# Mutating an antibody Fv against a Bacillus DUF3221 domain-containing protein

The surface this antibody covers on the Bacillus DUF3221 domain-containing protein is mostly loops, with stretches of helix and strand. It offers aliphatic side chains, aromatic rings, acidic groups and exposed backbone.

Target: MLLSGCGYKEGDTFIVKENITGGKSIEAYQEAVEEANKDGTLDVGGDIQSVFKGDKVMFLEENKDKGFVLVQYLDGAYEDEQVWIPEEVFKYAVEK

Starting Fv: VH: QVQLVQSGAEMKKPGSSVKVSCKASGGNFSFYATDWVRQAPGQGLEWMGGILPLFDNTKYAEKFQGRLTITADRATNTAYMELSSLRFEDTAIYYCARDNILFVIGDTFDYWGQGTLVTVSS VL: DIVMTQSPLSLPVTPGEPASISCRSNQSLLRSDGNYDLNWYLQRPGQSPQVLIYFLSRRQPGVPDRFSGSGSGTDFTLKISRVEAEDVGVYYCMQALKGSVTFGPGTKVDIK

Computed backbone of the complex, before any changes:
Amino acid sequence: MLLSGCGYKEGDTFIVKENITGGKSIEAYQEAVEEANKDGTLDVGGDIQSVFKGDKVMFLEENKDKGFVLVQYLDGAYEDEQVWIPEEVFKYAVEK
Amino acid sequence: QVQLVQSGAEMKKPGSSVKVSCKASGGNFSFYATDWVRQAPGQGLEWMGGILPLFDNTKYAEKFQGRLTITADRATNTAYMELSSLRFEDTAIYYCARDNILFVIGDTFDYWGQGTLVTVSS
Amino acid sequence: DIVMTQSPLSLPVTPGEPASISCRSNQSLLRSDGNYDLNWYLQRPGQSPQVLIYFLSRRQPGVPDRFSGSGSGTDFTLKISRVEAEDVGVYYCMQALKGSVTFGPGTKVDIK
């Protein structure tokens, strides 16, 4: 069992307490936020996927250099899919 | 728990401006947009626009372009709307509401302020 | 602009019985990801609106499971499986495709 630098362990589960978003890749997420900064809104769909309040997710890994975490949906419409979420957003939005 | 508290009722004359405040507590003011929705007496709901404080980005319904300004103060967690060149038909209850989808303006409004009555009369 | 309509505009109900409210758009609300961002709000008399259903069928926490949303394309439905006295008020559907927000005209639900 490995501890990440963010204090989460692979396999840790969380309940999402706020609606947030994740990207199918870190790059897709970063591009979408860059466009939202220009456009005034984040366009959800395609490579950006909702992570809804009440969803269960499992921590898989951290990208420390880019400040993202990878999680897997454990229930809901996207069960078993994986998304990258900014670490700051993840910390804000989840609880064990 | 998110709460939105709005400034009090306003009596205005045609041609003047009104500024309504919306102070948020709880949640993350910077991450989630504050939107403005009005309701004229006996009428339905009309979205006016919103602001995402993190990027200081705004979006306006076309109808209000040119006379609506929405701003946010991240230091006080307060959003504002200012509607200029007021007309009699601008008489309405003005609501602020929090968008519940991260970084999106104009999606889903999960928390609403108590409403601010703005009356425009001579 | 996307135009939203609702049917009926007035809905007298008997407590304990089911109720159904229709919402229709003049263009498809299908997103590129295959989902619908269709919301339902209730405004009880003298109160601010409150969200009941968002993202087509997701209930806001605290909303009773007697409320359900469904639909596709241009046609959407809010169902109340057993109406209670506290369910009176005006129900609005709302679309938010690409940040262009439009409410339906409302359906007033009242006790017979």

All structures and binding effects here are computed, not measured. Numbering is sequential along each chain, and residues not marked heavy or light belong to the target.

Initially, heavy CDR-H3 lies against Asn19, Ile20, Leu42 and Val89, heavy CDR-H1 meets Tyr92, and the light chain covers Val44, Phe52 and Tyr78.

## Candidate 1: heavy Y32V, light R58T

Heavy Tyr32 hydrogen-bonds to the Asn19 backbone and touches Tyr92, while light Arg58 rests on Phe52 and salt-bridges Asp55. With both mutations in place, predicted binding falls sharply. No reliable pose emerges, perhaps because both chains lose a polar anchor.

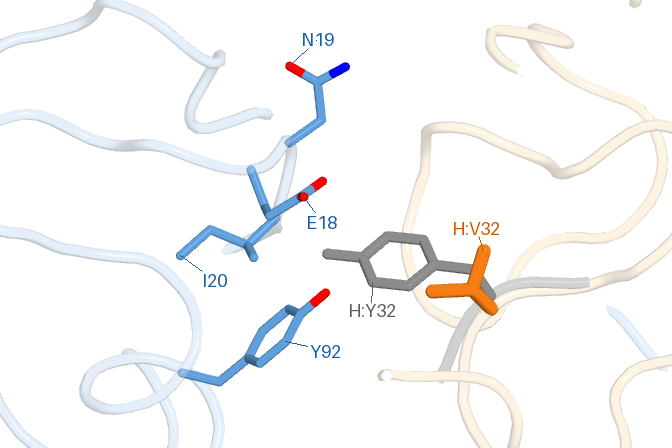
Heavy Y32V overlaid on the earlier pose near Asn19 and Tyr92, with the old side chain gray, the new one orange and target residues blue. The close-ups each come from a single predicted structure, whose polar contacts are dashed; a bond that most other predictions lack is treated as absent in the text.

## Candidate 2: heavy N28A/F31Y/L102Y

Heavy Asn28 contacts Tyr92, heavy Phe31 touches Glu88 and Tyr92, and heavy Leu102 meets Ile20 and Val89. Per the model, these mutations probably impair recognition. Heavy Tyr31 hydrogen-bonds to Glu88 and heavy Tyr102 to Tyr29, but bonds to Asn19, Ala36 and Tyr78 disappear. The new bonds apparently do not repay the losses.

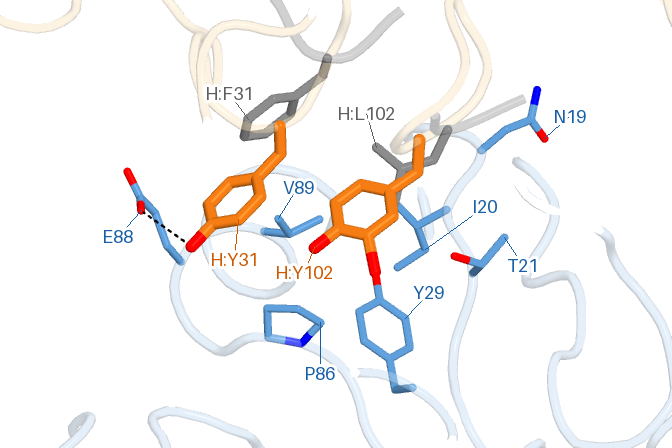
Heavy L102Y and F31Y with Ile20, Tyr29, Glu88 and Val89.

## Candidate 3: heavy R98E, light F55I/R58L

Heavy Arg98 pairs with Glu18 and light Arg58 with Asp55, while light Phe55 and light Arg58 both touch Phe52. After these mutations, the binder is expected to show a large loss in affinity. The model cannot place it confidently. Removing both salt bridges and putting an acid near Glu18 could explain that.

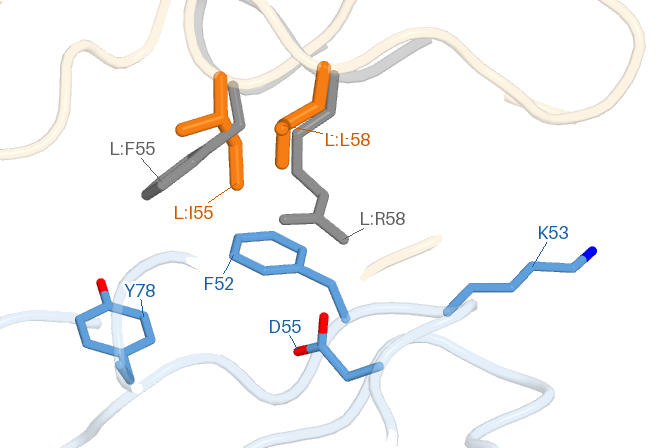
Light R58L and F55I overlaid on the earlier pose near Phe52 and Asp55.

## Candidate 4: heavy F31L/I101V, light F55A

Heavy Phe31 contacts Glu88 and Tyr92, heavy Ile101 touches Asn19, and light Phe55 meets Phe52. For this trio, the computed consequence is that binding improves greatly, making it the running best.

The smaller side chains still reach Tyr92, Asn19 and Phe52, respectively. Heavy Leu102 gains a backbone-to-backbone hydrogen bond with Asn19, and heavy Tyr32 switches its bonding to Glu18 and Tyr92, although heavy Arg98 loses its salt bridge. Less bulk may let the loops settle better, but no single mutation can take the credit.

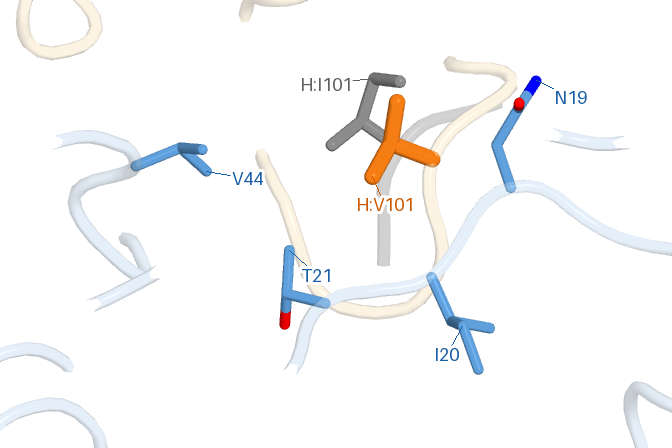
Heavy I101V with Asn19, Ile20 and Thr21.

## Candidate 5: heavy N57I/L102F/V104I

Heavy Asn57 touches Gly40, heavy Leu102 sits among Ile20, Val89 and Tyr92, and heavy Val104 meets Leu42 and Val44. With these substitutions, modelled binding drops far below the running best. The antibody docks differently, and heavy Phe102 finds no stable partner. The larger CDR-H3 side chains may not fit the original arrangement.

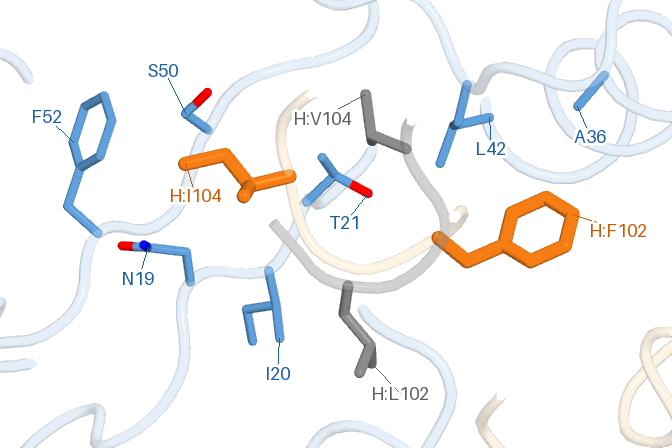
Heavy L102F and V104I with Asn19, Ile20 and Leu42.

## Candidate 6: heavy V104S, light D37W/R58D

Heavy Val104 covers Leu42 and Val44, light Asp37 has no persistent contact, and light Arg58 pairs with Asp55. The model suggests that this set severely impairs recognition. No dependable pose results; lost hydrophobic packing and repulsion from Asp55 are plausible causes.

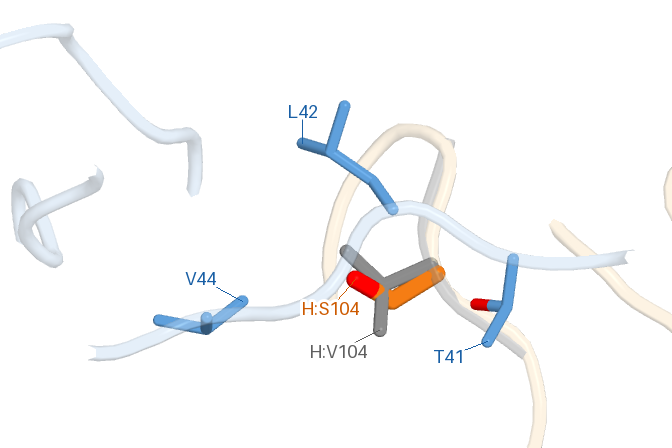
Heavy V104S overlaid on the earlier pose near Leu42 and Val44.

## Candidate 7: heavy Y32H, light L29S/R31K

Heavy Tyr32 bonds to Glu18 and Tyr92. Light Arg31 touches Val44 and bonds to Ser50, while light Leu29 has no steady partner. After these mutations, predicted affinity is far below the running best.

The histidine keeps Tyr92 but loses Glu18, and the lysine only grazes Val44. Similar chemistry may not replace tyrosine's reach or arginine's flat, hydrogen-bonding head.

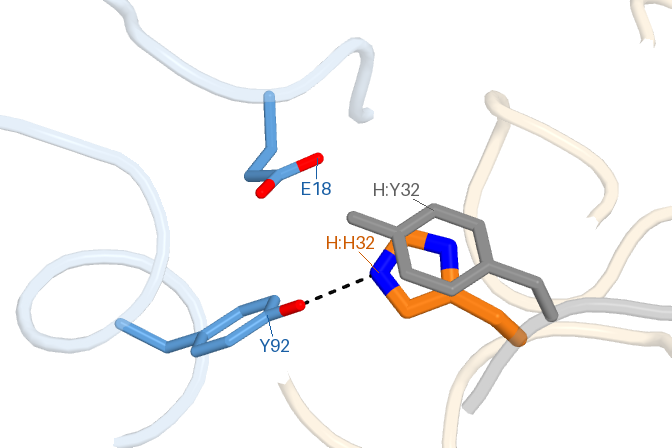
Heavy Y32H with Glu18 and Tyr92.

## Candidate 8: light N35Y/D37F/R58V

Light Asn35 hydrogen-bonds to Tyr78, light Asp37 lacks a regular contact, and light Arg58 holds Phe52 and Asp55. The predicted consequence of this set is much worse binding. Its placement is uncertain, so crowding by two new rings and loss of the salt bridge are only possibilities.

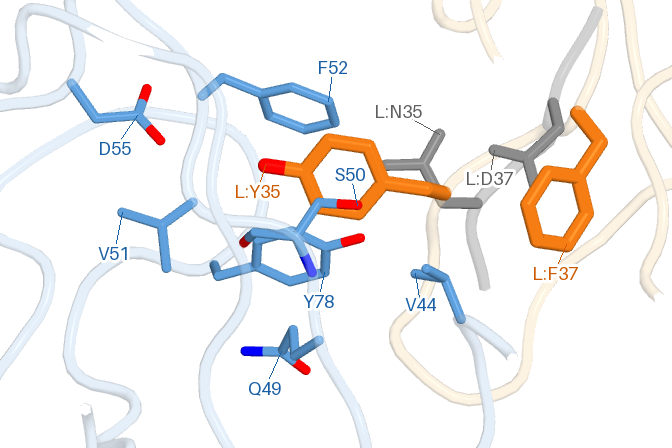
Light N35Y and D37F overlaid on the earlier pose near Val44, Phe52 and Tyr78.

## Candidate 9: heavy V101N/L102M/F103Y

Heavy Val101 touches Asn19, heavy Leu102 contacts Asn19, Ile20, Val89 and Tyr92, and heavy Phe103 leans on Val89. With all three replaced, computed binding falls steeply. No convincing complex forms, possibly because added polar groups suit this largely hydrophobic patch poorly.

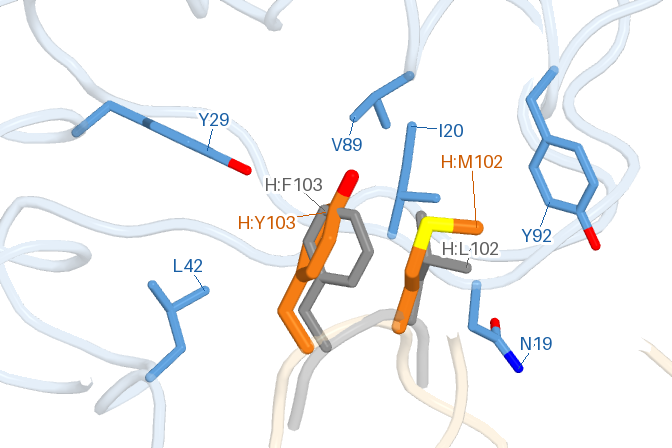
Heavy F103Y and L102M overlaid on the earlier pose near Ile20, Val89 and Tyr92.

## Candidate 10: heavy N28I/V104Q, light A55M

Heavy Asn28 bonds to Tyr92, heavy Val104 covers Leu42 and Val44, and light Ala55 touches Phe52. Per the model, recognition probably suffers greatly.

The glutamine bonds to the Leu42 backbone, but the antibody shifts and heavy Ile105 loses Thr41. Longer side chains at heavy 104 and light 55 may push the loops out of position.

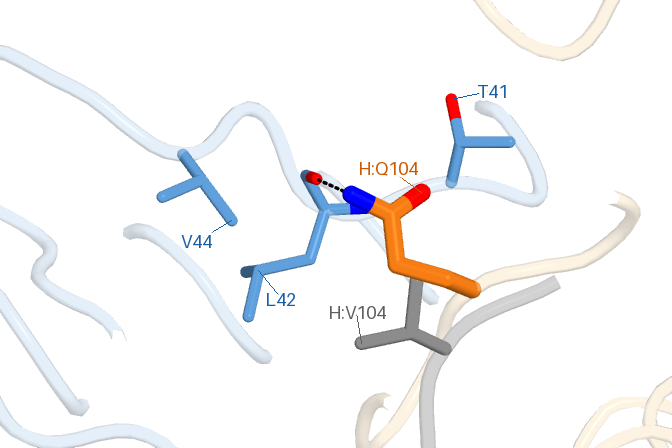
Heavy V104Q with Thr41, Leu42 and Val44.

## Candidate 11: light D37G/Y54F

Light Asp37 has no lasting contact, and light Tyr54, in the framework, only brushes Asn19, Phe52 and Lys53. After this pair, the binder shows a large predicted loss in affinity.

Light Asp33 and light Asn35 stop packing against Tyr78. Glycine might loosen CDR-L1, but the contacts hardly explain so large an effect.

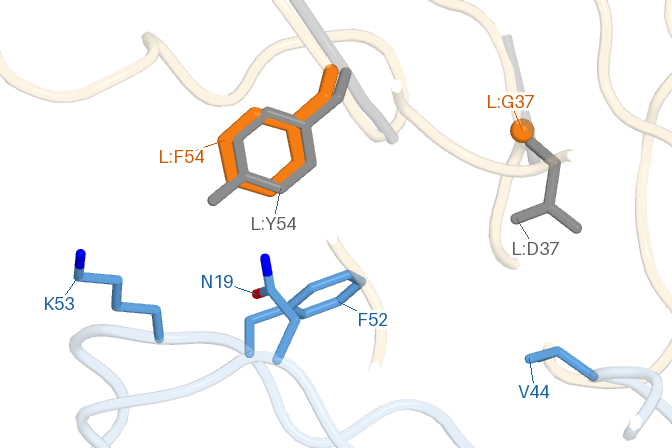
Light Y54F and D37G with Asn19, Val44, Phe52 and Lys53.

## Candidate 12: light R31T/G99P

Light Arg31 engages Val44 and Ser50, whereas light Gly99 in CDR-L3 makes no consistent contact. For this pair, modelled binding worsens dramatically, with no trustworthy pose. Threonine may be too short to reach Ser50, and proline may distort its own loop.

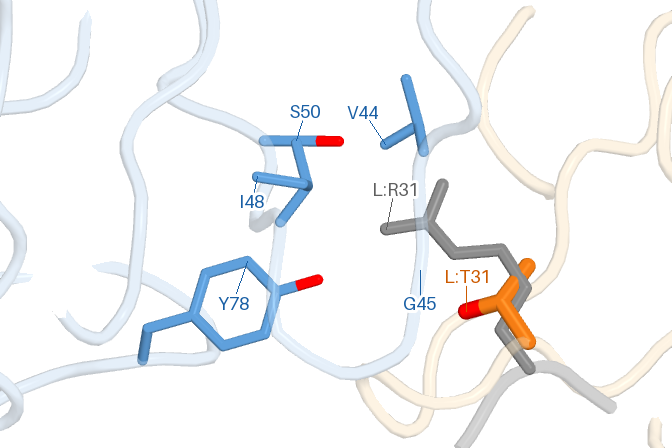
Light R31T overlaid on the earlier pose near Val44, Ser50 and Tyr78.

## Candidate 13: heavy I105V, light D37Y

Heavy Ile105 holds Thr41 through packing and a backbone hydrogen bond; light Asp37 has no steady partner. With these mutations in place, predicted binding falls sharply.

The valine still touches Thr41 but loses the bond, and the tyrosine reaches Val44. That lost bond may matter, or the aspartate may support the antibody's loop structure.

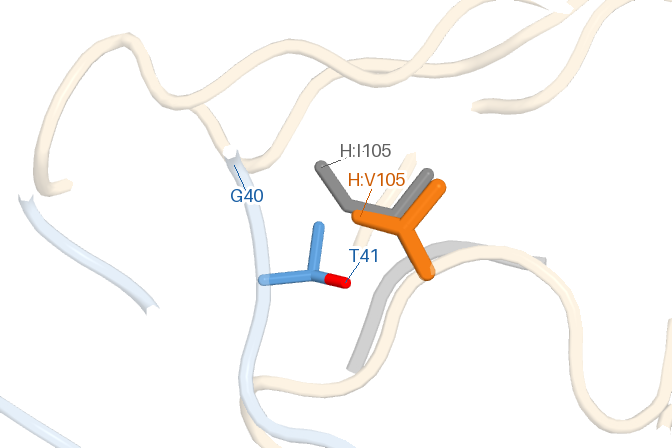
Heavy I105V with Gly40 and Thr41.

## Candidate 14: heavy K59Y, light S32N

Heavy Lys59 touches Thr41, and light Ser32 bonds to the Gly46 backbone. Per the model, this pair probably enhances recognition, and it becomes the running best.

Heavy Tyr59 covers Gly40 and Thr41, heavy Asn57 bonds to the Gly40 backbone, and heavy Phe55 gains Val33 and Asn37. Light Asn32 only skims Gly45 and Gly46. A ring lying on exposed backbone is a plausible benefit, though neither mutation is tested alone.

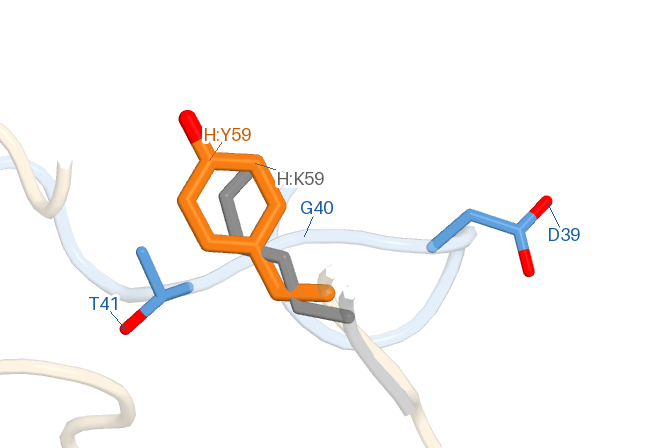
Heavy K59Y with Asp39, Gly40 and Thr41.

## Candidate 15: heavy Y59L/N100S, light D33T

Heavy Tyr59 covers Gly40 and Thr41, heavy Asn100 bonds through its backbone to Asn19, and light Asp33 bonds to Gly45 and Tyr78. After these mutations, expected affinity lies far below the running best.

The antibody adopts another pose, with heavy Leu59 on Lys38 and neither heavy Ser100 nor light Thr33 engaged. Disturbing three separate anchors together may be responsible.

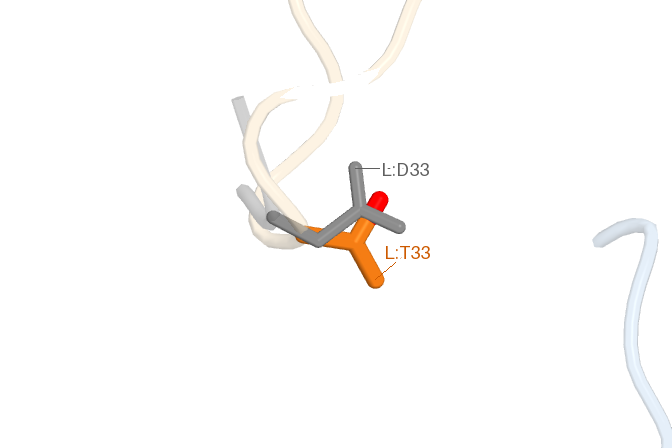
Light D33T, with the old binder overlaid on the new pose and no target residue close enough to draw.

## What the predictions favor

The best design is candidate 14, carrying heavy F31L/K59Y/I101V and light S32N/F55A. It is predicted to bind far better than the start, with a confidently modelled interface.

Final Fv: VH: QVQLVQSGAEMKKPGSSVKVSCKASGGNFSLYATDWVRQAPGQGLEWMGGILPLFDNTYYAEKFQGRLTITADRATNTAYMELSSLRFEDTAIYYCARDNVLFVIGDTFDYWGQGTLVTVSS VL: DIVMTQSPLSLPVTPGEPASISCRSNQSLLRNDGNYDLNWYLQRPGQSPQVLIYALSRRQPGVPDRFSGSGSGTDFTLKISRVEAEDVGVYYCMQALKGSVTFGPGTKVDIK

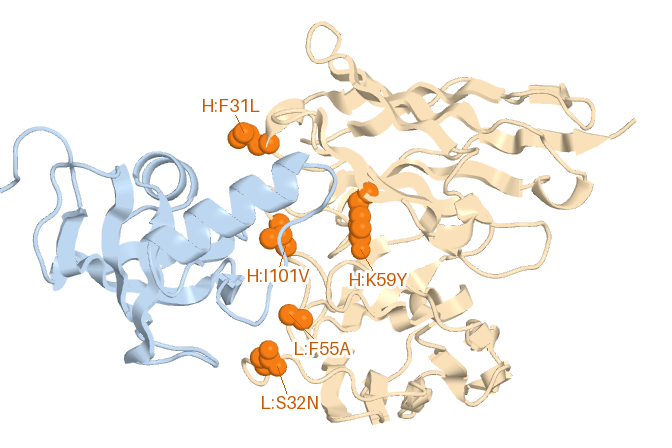
The final complex, with the target pale blue, the binder pale orange and side chains changed from the start as orange spheres.

The predictions favor a hydrophobic CDR-H3, with Val, Leu, Phe, Val and Ile at heavy 101 to 105 covering Ile20, Leu42 and Val89 and making backbone bonds to Asn19 and Thr41. Around it, they favor leucine at heavy 31 against Tyr92, alanine at light 55 against Phe52, and rings at heavy 55 and 59 beside Val33 and Gly40.

The polar anchors to retain are heavy Tyr32 for Glu18 and Tyr92, light Arg31 for Ser50, light Asp33 for Gly45 and Tyr78, and light Arg58 for Asp55.

The models disfavor extra bulk or polarity in CDR-H3 and replacing either of those arginines. Every candidate that changes light Asp37 also fares badly, despite its lack of steady target contact. Because the mutations always come in groups, each positional preference remains an inference.